# Side-chain replacements in a nanobody against ribosomal protein uS4

A site that mixes exposed backbone, hydrophobic side chains and charges of both signs poses a chemical problem: a binder must cover the nonpolar surface without leaving buried polar groups unpaired. Here the site lay on the S4 RNA-binding domain of small ribosomal subunit protein uS4 from *Campylobacter jejuni* subsp. *doylei*. All structures and binding outcomes were computed, not measured.

Target sequence: QRLDNVVYRMGFATTRRFARQLVTHGHVLVNGKRVDIPSFRVEAGAKIEIIEKSKNNPQITRAIEL

Starting nanobody: QVQLVESGGGVVQPGRSLRLSCAASGFTFIDSYMGWYRQAPGKQRELVASIIIRESIIYYADSVKGRFTISRDNSKNTMYLQMNSLKPEDTAVYYCAKSVRGGGFRRPDVWGQGTQVTVSS

Co-folded model of the target and the binder:
């Protein structure tokens, strides 16, 4: 599954375009390592994290906080 | 009929462990995006951990990283939350929830009834 789609479907971004932007701007960690390639294929069992600085973004905050 | 049933809550002392289970029925479990949420008195419900069931792709909230482990057993249509090193601030009603492919975790479409977890001396 593409990393940008994973970011979108897990609710970190309200749009697919913003999800790709989060990835390309280096805000996403896969298994603790920064990955900035939207088409990166996420392996089964991977752990996704958003960098602490990015959590102050209102769009991300609203997507996480239902 | 779609159903999520939580179990495993209880009262424990700080530092102890609990394991929550969420038994699912009435939908295709492996196609689901599922998560654990919690709500403490007077606070907003917050996402604790989530999983894309098919791939076992996982997210943890910062407050529980390293202490909680989400998992699932596809043969039993069950999602789990192993909660270690419990703290008083983990006290809340814990809910499992699911959403379908197009909905993401922003708006779960089915919620369980909740199970109380109380961490106190």
């Amino acid at each position: 599954q593409r990393l940008d789609n994973v970011v979108y479907r897990m609710g970190f971004a309200t749009t697919r375009r913003f999800a790709r932007q989060l990835v390309t701007h280096g805000h996403v960690l896969v298994n603790g390592k920064r990955v900035d390639i939207p088409s990166f294929r996420v392996e089964a069992g991977a752990k996704i994290e958003i960098i602490e600085k990015s959590k102050n973004n209102p769009q991300i905050t609203r997507a996480i906080e239902l | 009929q779609v159903q999520l049933v939580e179990s495993g809550g209880g009262v424990v002392q700080p530092g102890r462990s609990l394991r929550l289970s969420c038994a699912a029925s009435g939908f295709t479990f492996i196609d689901s995006y599922m998560g654990w949420y919690r709500q403490a008195p007077g606070k907003q419900r917050e996402l604790v951990a989530s999983i894309i069931i098919r791939e076992s792709i996982i997210y943890y909230a910062d407050s529980v990283k390293g202490r909680f482990t989400i998992s699932r057993d596809n043969s039993k249509n069950t999602m789990y939350l192993q909660m270690n090193s419990l703290k008083p601030e983990d006290t809340a009603v814990y809910y499992c929830a699911k959403s379908v492919r197009g909905g993401g975790f922003r708006r779960p479409d089915v919620w369980g009834q909740g199970t109380q977890v109380t961490v106190s001396s």

Numbering is sequential along each chain, and residues belong to the binder unless assigned to the target. Each variant was compared with the parent sequence, the best design at that point.

## I58T

I58T was expected to strengthen the complex and entered the parent sequence. Both residues at this CDR2 position formed backbone hydrogen bonds with target A46 and I48. Elsewhere, E55 gained packing and a hydrogen bond with target Q1, while R106 left target L66. Threonine may have suited the site by keeping a strand-favoring branched shape with less nonpolar surface.

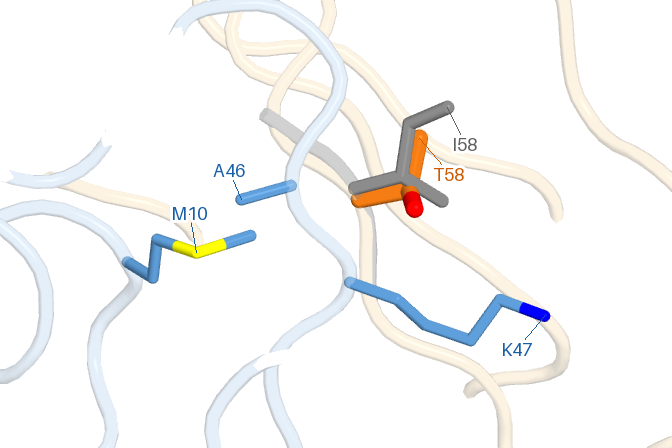
I58T beside target M10, A46 and K47, with the old side chain gray, the new one orange and target residues blue. Throughout, dashed lines are the polar contacts of just the one model drawn; some don't hold up in repeat predictions, and the text doesn't count them.

## I57Q

I57Q gave a much worse predicted binder. I57 had rested against target V6, V42 and I48, whereas the variant could not be placed reliably. A polar amide probably matched this hydrophobic patch poorly.

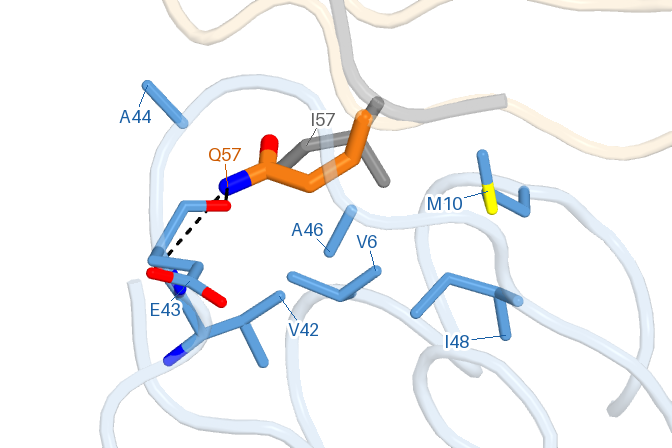
I57Q among target V6, M10, V42 and I48.

## T58D

When T58D was tried, modelled binding dropped sharply. T58 had paired with the backbone of target A46 and I48, but no dependable binding geometry emerged for the variant. Aspartate, a charged residue and poor strand former, may have disrupted that pairing.

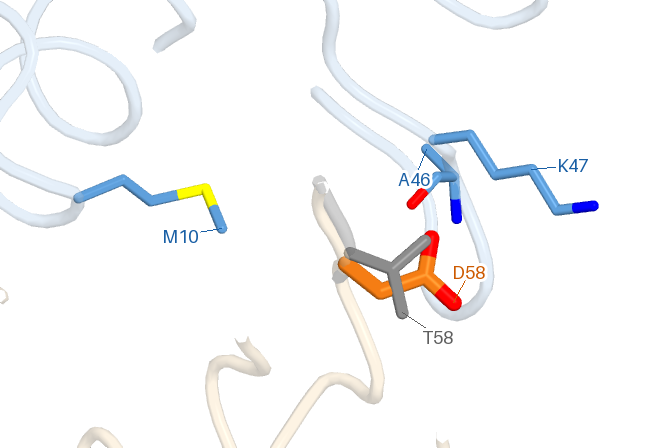
T58D near target M10, A46 and K47.

## T58R

According to the structural model, T58R decreased binding. Arginine kept threonine's backbone bonds and added a hydrogen bond to the backbone of target G45, while E55 lost its packing against target Q1. The added bond may not have repaid the cost of ordering a long side chain.

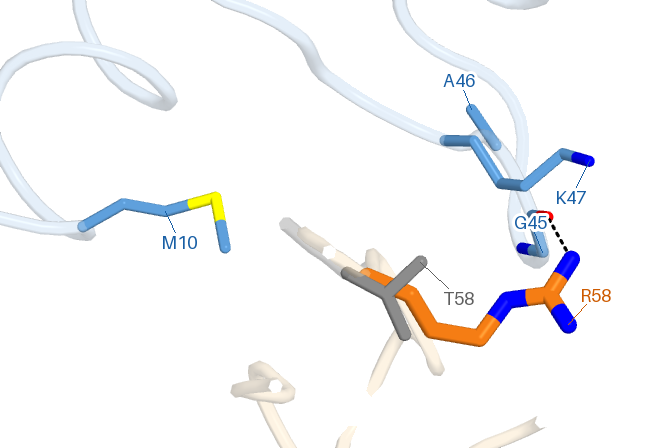
T58R alongside target G45, A46 and K47.

## S56R

With the replacement S56R, predicted affinity fell. Serine had only grazed target G45 and A46, whereas arginine lay against target G45. The closer contact did not explain the loss.

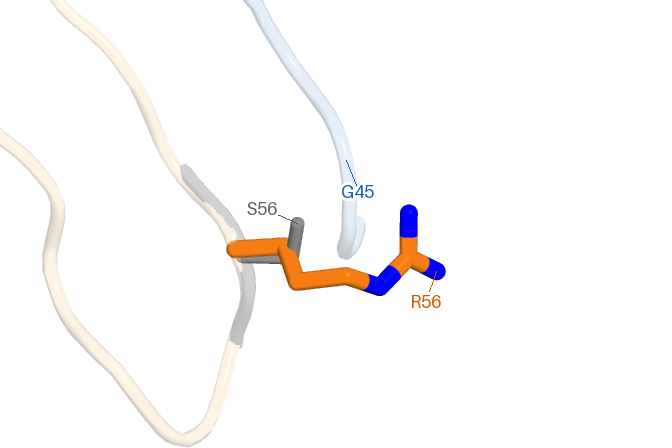
S56R next to target G45.

## I57L

Variant I57L had lower computed affinity than the parent sequence. Leucine still touched target V6 and V42 but exchanged target I48 for A46. Because the two side chains are isomers, shape probably mattered beyond hydrophobicity alone.

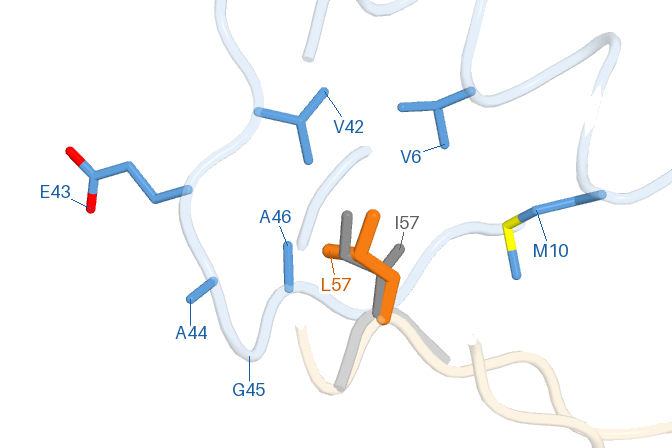
I57L with target V6, V42 and A46.

## Y33F/F105Y

Y33F/F105Y was expected to strengthen the complex, and both replacements were carried forward. In CDR1, Y33 had touched and hydrogen-bonded to target R9; F33 instead met target M10, and I52 gained contact with target R9. In CDR3, F105 had only brushed target R9, M10 and G11, whereas Y105 lay against target T14 and R62. Neither replacement could be credited alone from this comparison.

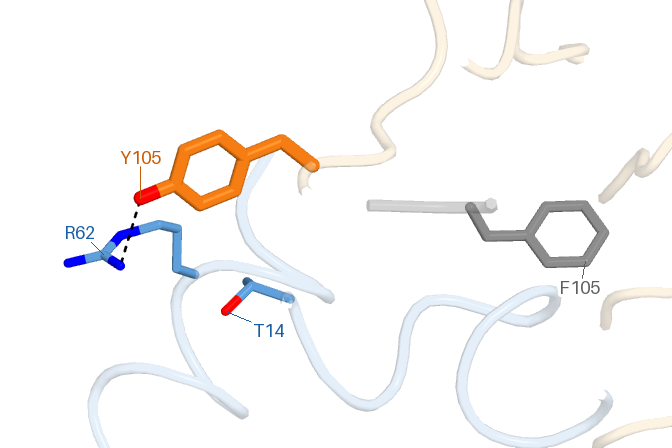
F105Y near target T14 and R62, with the old binder superimposed on the new pose.

## I52Y/R101A

I52Y/R101A produced a much worse binder in the model. I52 had contacted target R9 and M10; tyrosine touched and hydrogen-bonded to the former but lost the latter. A101 gave up the contact between R101 and target R9. S56 also lost its backbone bond to target G45, and K65 approached the like-charged target K55. Added bulk may have displaced CDR2, although the two replacements were not separated.

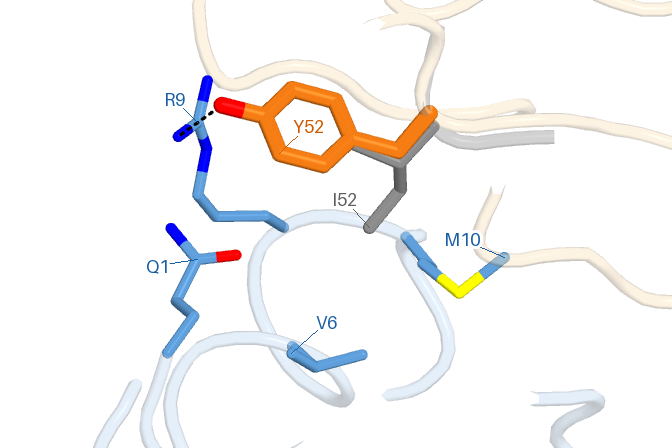
I52Y beside target Q1, V6, R9 and M10.

## I52L

When I52L was tried, modelled binding rose, and the variant became the parent sequence. Leucine contacted target R9 and M10 as isoleucine had, but the binder shifted. Y105 gained a backbone bond with target M10 and packing against target F12, Y37 moved from target L66 to I64, and P108 left target L66. The benefit plausibly came from this wider rearrangement.

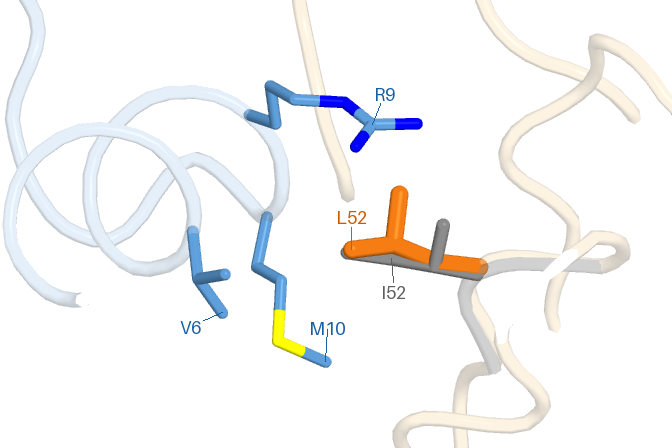
I52L near target V6, R9 and M10.

## I57Y

The structural model indicated that I57Y decreased binding. Tyrosine retained target V6 and V42, reached target Q1 and hydrogen-bonded to the backbone of target V42, but lost target I48. The bond between S56 and target G45 also disappeared, suggesting that the ring disturbed the neighboring backbone.

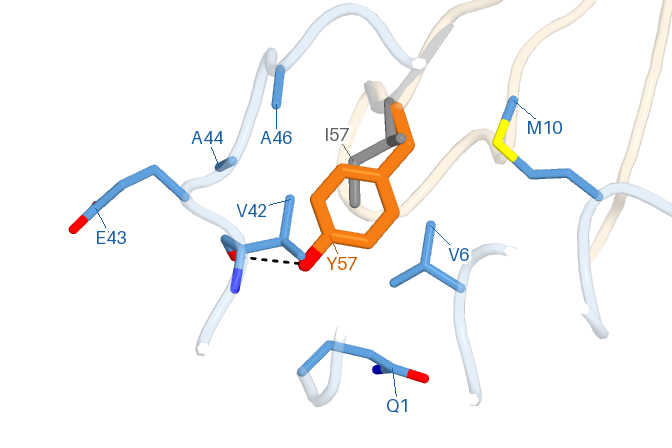
I57Y among target Q1, V6 and V42.

## R106S

With R106S, predicted affinity fell. Despite lying near the like-charged target R62, arginine had packed against it and target I60, and hydrogen-bonded to the backbone of target G11, Q59, I60 and E65. Serine held no persistent contact, and the binder shifted, costing Y37 and Y105 contacts. It was probably too short to bridge these segments.

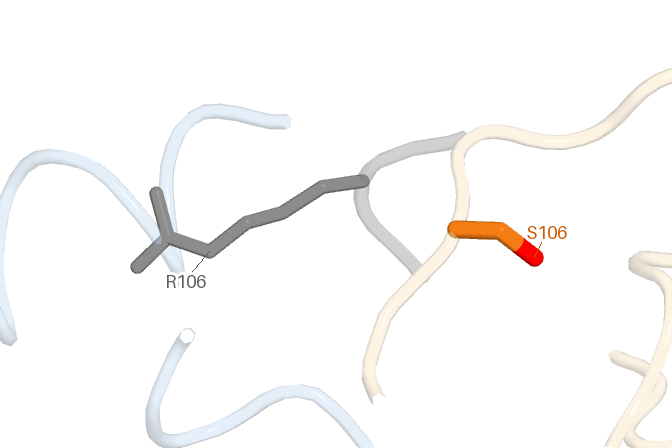
R106S with the old binder superimposed on the new pose and no target residue near enough to draw.

## I57L revisited

Variant I57L had far lower computed affinity than the current parent sequence. Leucine again kept target V6 and V42 and lost I48, this time adding target A44 and A46. E55 lost its hydrogen bond to target Q1, and R106 left target R62. The repeated result suggested that reaching target I48 mattered.

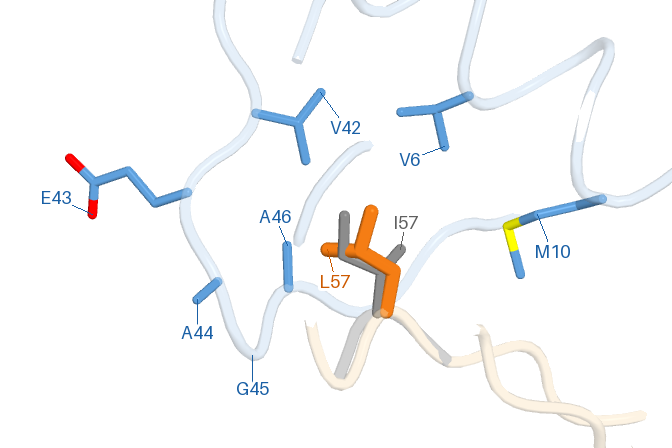
I57L beside target V6, V42, A44 and A46.

## T58Y

T58Y was expected to weaken the complex greatly. Tyrosine preserved the backbone pairing and added packing against target A46 and K47. However, the binder shifted, separating Y60 from target K47 and Y37 from target I64, and breaking the backbone bond between Y105 and target M10. The ring may have competed with Y60 for the same surface.

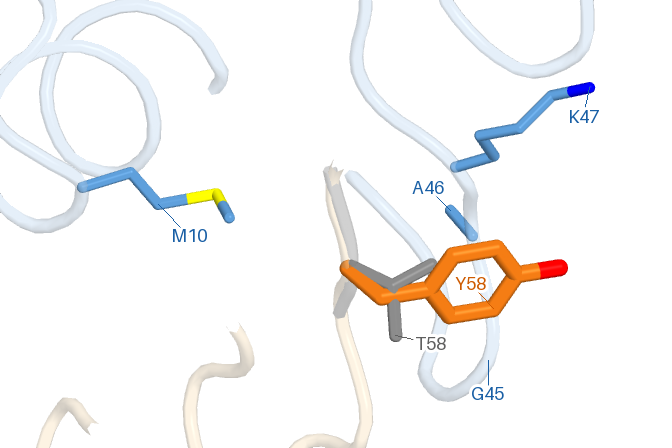
T58Y near target G45, A46 and K47.

## S56G

S56G gave a worse predicted binder. Serine's backbone bond to target G45 gave way to glancing contact with target G45 and A46, and Y37 and Y105 also lost contacts. Glycine's flexibility may have loosened the loop.

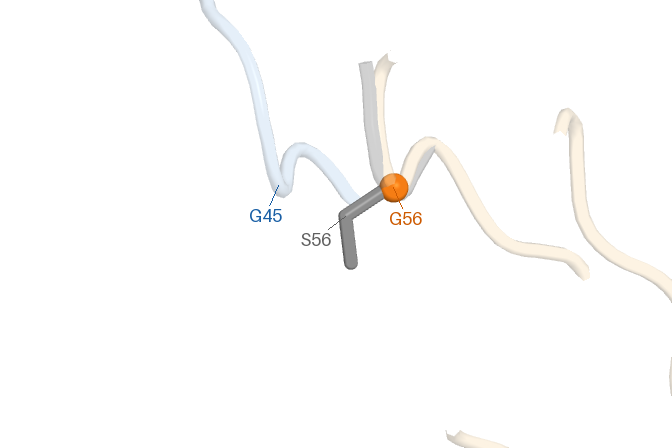
S56G next to target G45.

## Y105F

When Y105F was tried, modelled binding dropped. Tyrosine had lain against target G11 and F12 and hydrogen-bonded to the backbone of target M10 and I60. Phenylalanine only skimmed target A13, T14 and L66, and R106 lost its bond to target G11. The hydroxyl, the only group removed, probably helped to anchor CDR3.

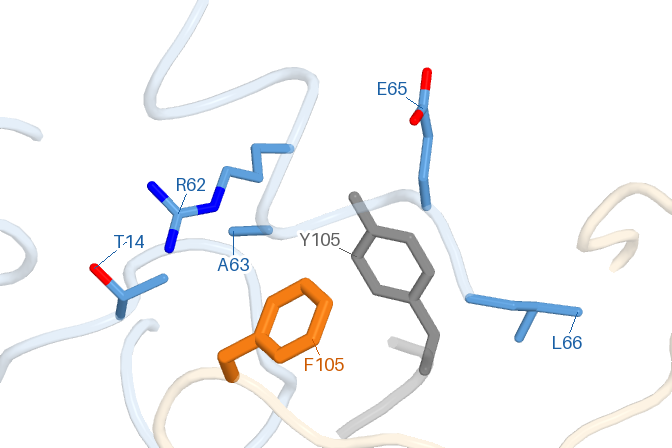
Y105F near target T14, R62 and L66, with the old binder superimposed on the new pose.

## I57F

According to the structural model, I57F greatly decreased binding. Phenylalanine kept target V6 and V42 but traded target I48 for A46. S56 lost its bond to target G45, and R106 left target R62. Like tyrosine, this ring appeared to fit the patch poorly.

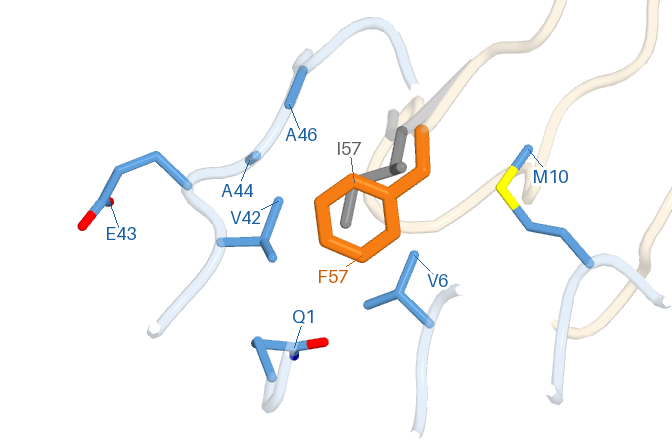
I57F among target V6, V42 and A46.

## Y105D

With Y105D, predicted affinity fell. Aspartate touched only target T14, forfeiting tyrosine's contacts with target M10, G11, F12 and I60. Taken with Y105F, this suggested that neither a polar group nor a ring sufficed alone.

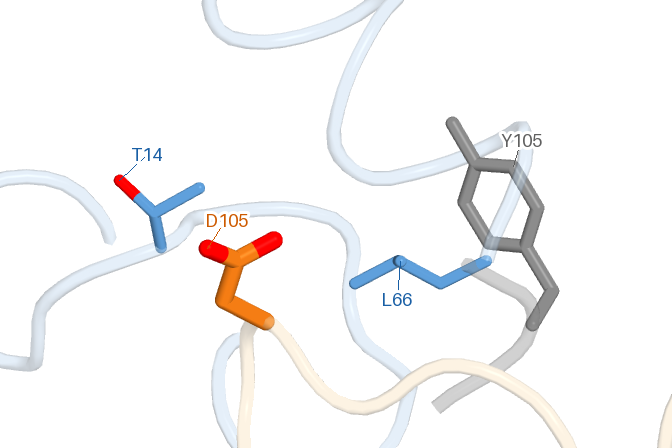
Y105D near target T14 and L66, with the old binder superimposed on the new pose.

## Final sequence and interface preferences

The best design carried Y33F/I52L/I58T/F105Y. Its predicted binding was far better than that of the starting nanobody, and its interface was modelled with confidence.

Final sequence: QVQLVESGGGVVQPGRSLRLSCAASGFTFIDSFMGWYRQAPGKQRELVASILIRESITYYADSVKGRFTISRDNSKNTMYLQMNSLKPEDTAVYYCAKSVRGGGYRRPDVWGQGTQVTVSS

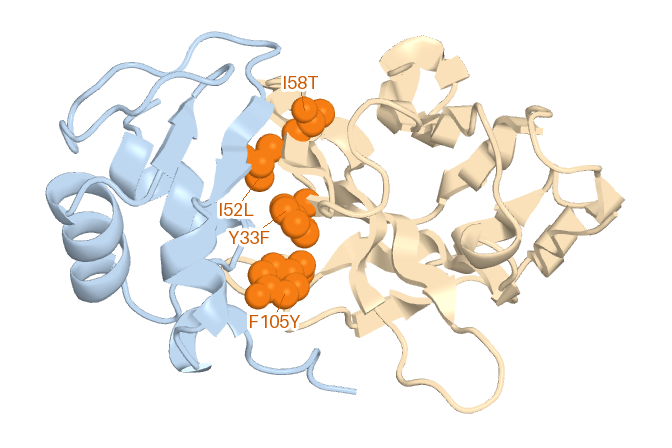
The final complex, with the target pale blue, the binder pale orange and side chains differing from the start as orange spheres.

The predictions favored a CDR2 whose backbone paired with target G45, A46 and I48. Serine was preferred to arginine or glycine at position 56, and small, polar, branched threonine to isoleucine, aspartate, arginine or tyrosine at 58. Position 57 favored isoleucine, the only residue tried that spanned target V6, V42 and I48. Leucine at 52 suited target R9 and M10, with F33 alongside, although Y33F was never tested alone.

In CDR3, the predictions favored tyrosine at 105 and arginine at 106, both able to pack while reaching the target backbone. Salt bridges from E55, D62, K65 and R107 to target R9, K55, E49 and E65, respectively, were present but untested. The models disfavored polar, aromatic or differently branched residues at 57, charge or bulk at 58, and shorter side chains at 105 and 106.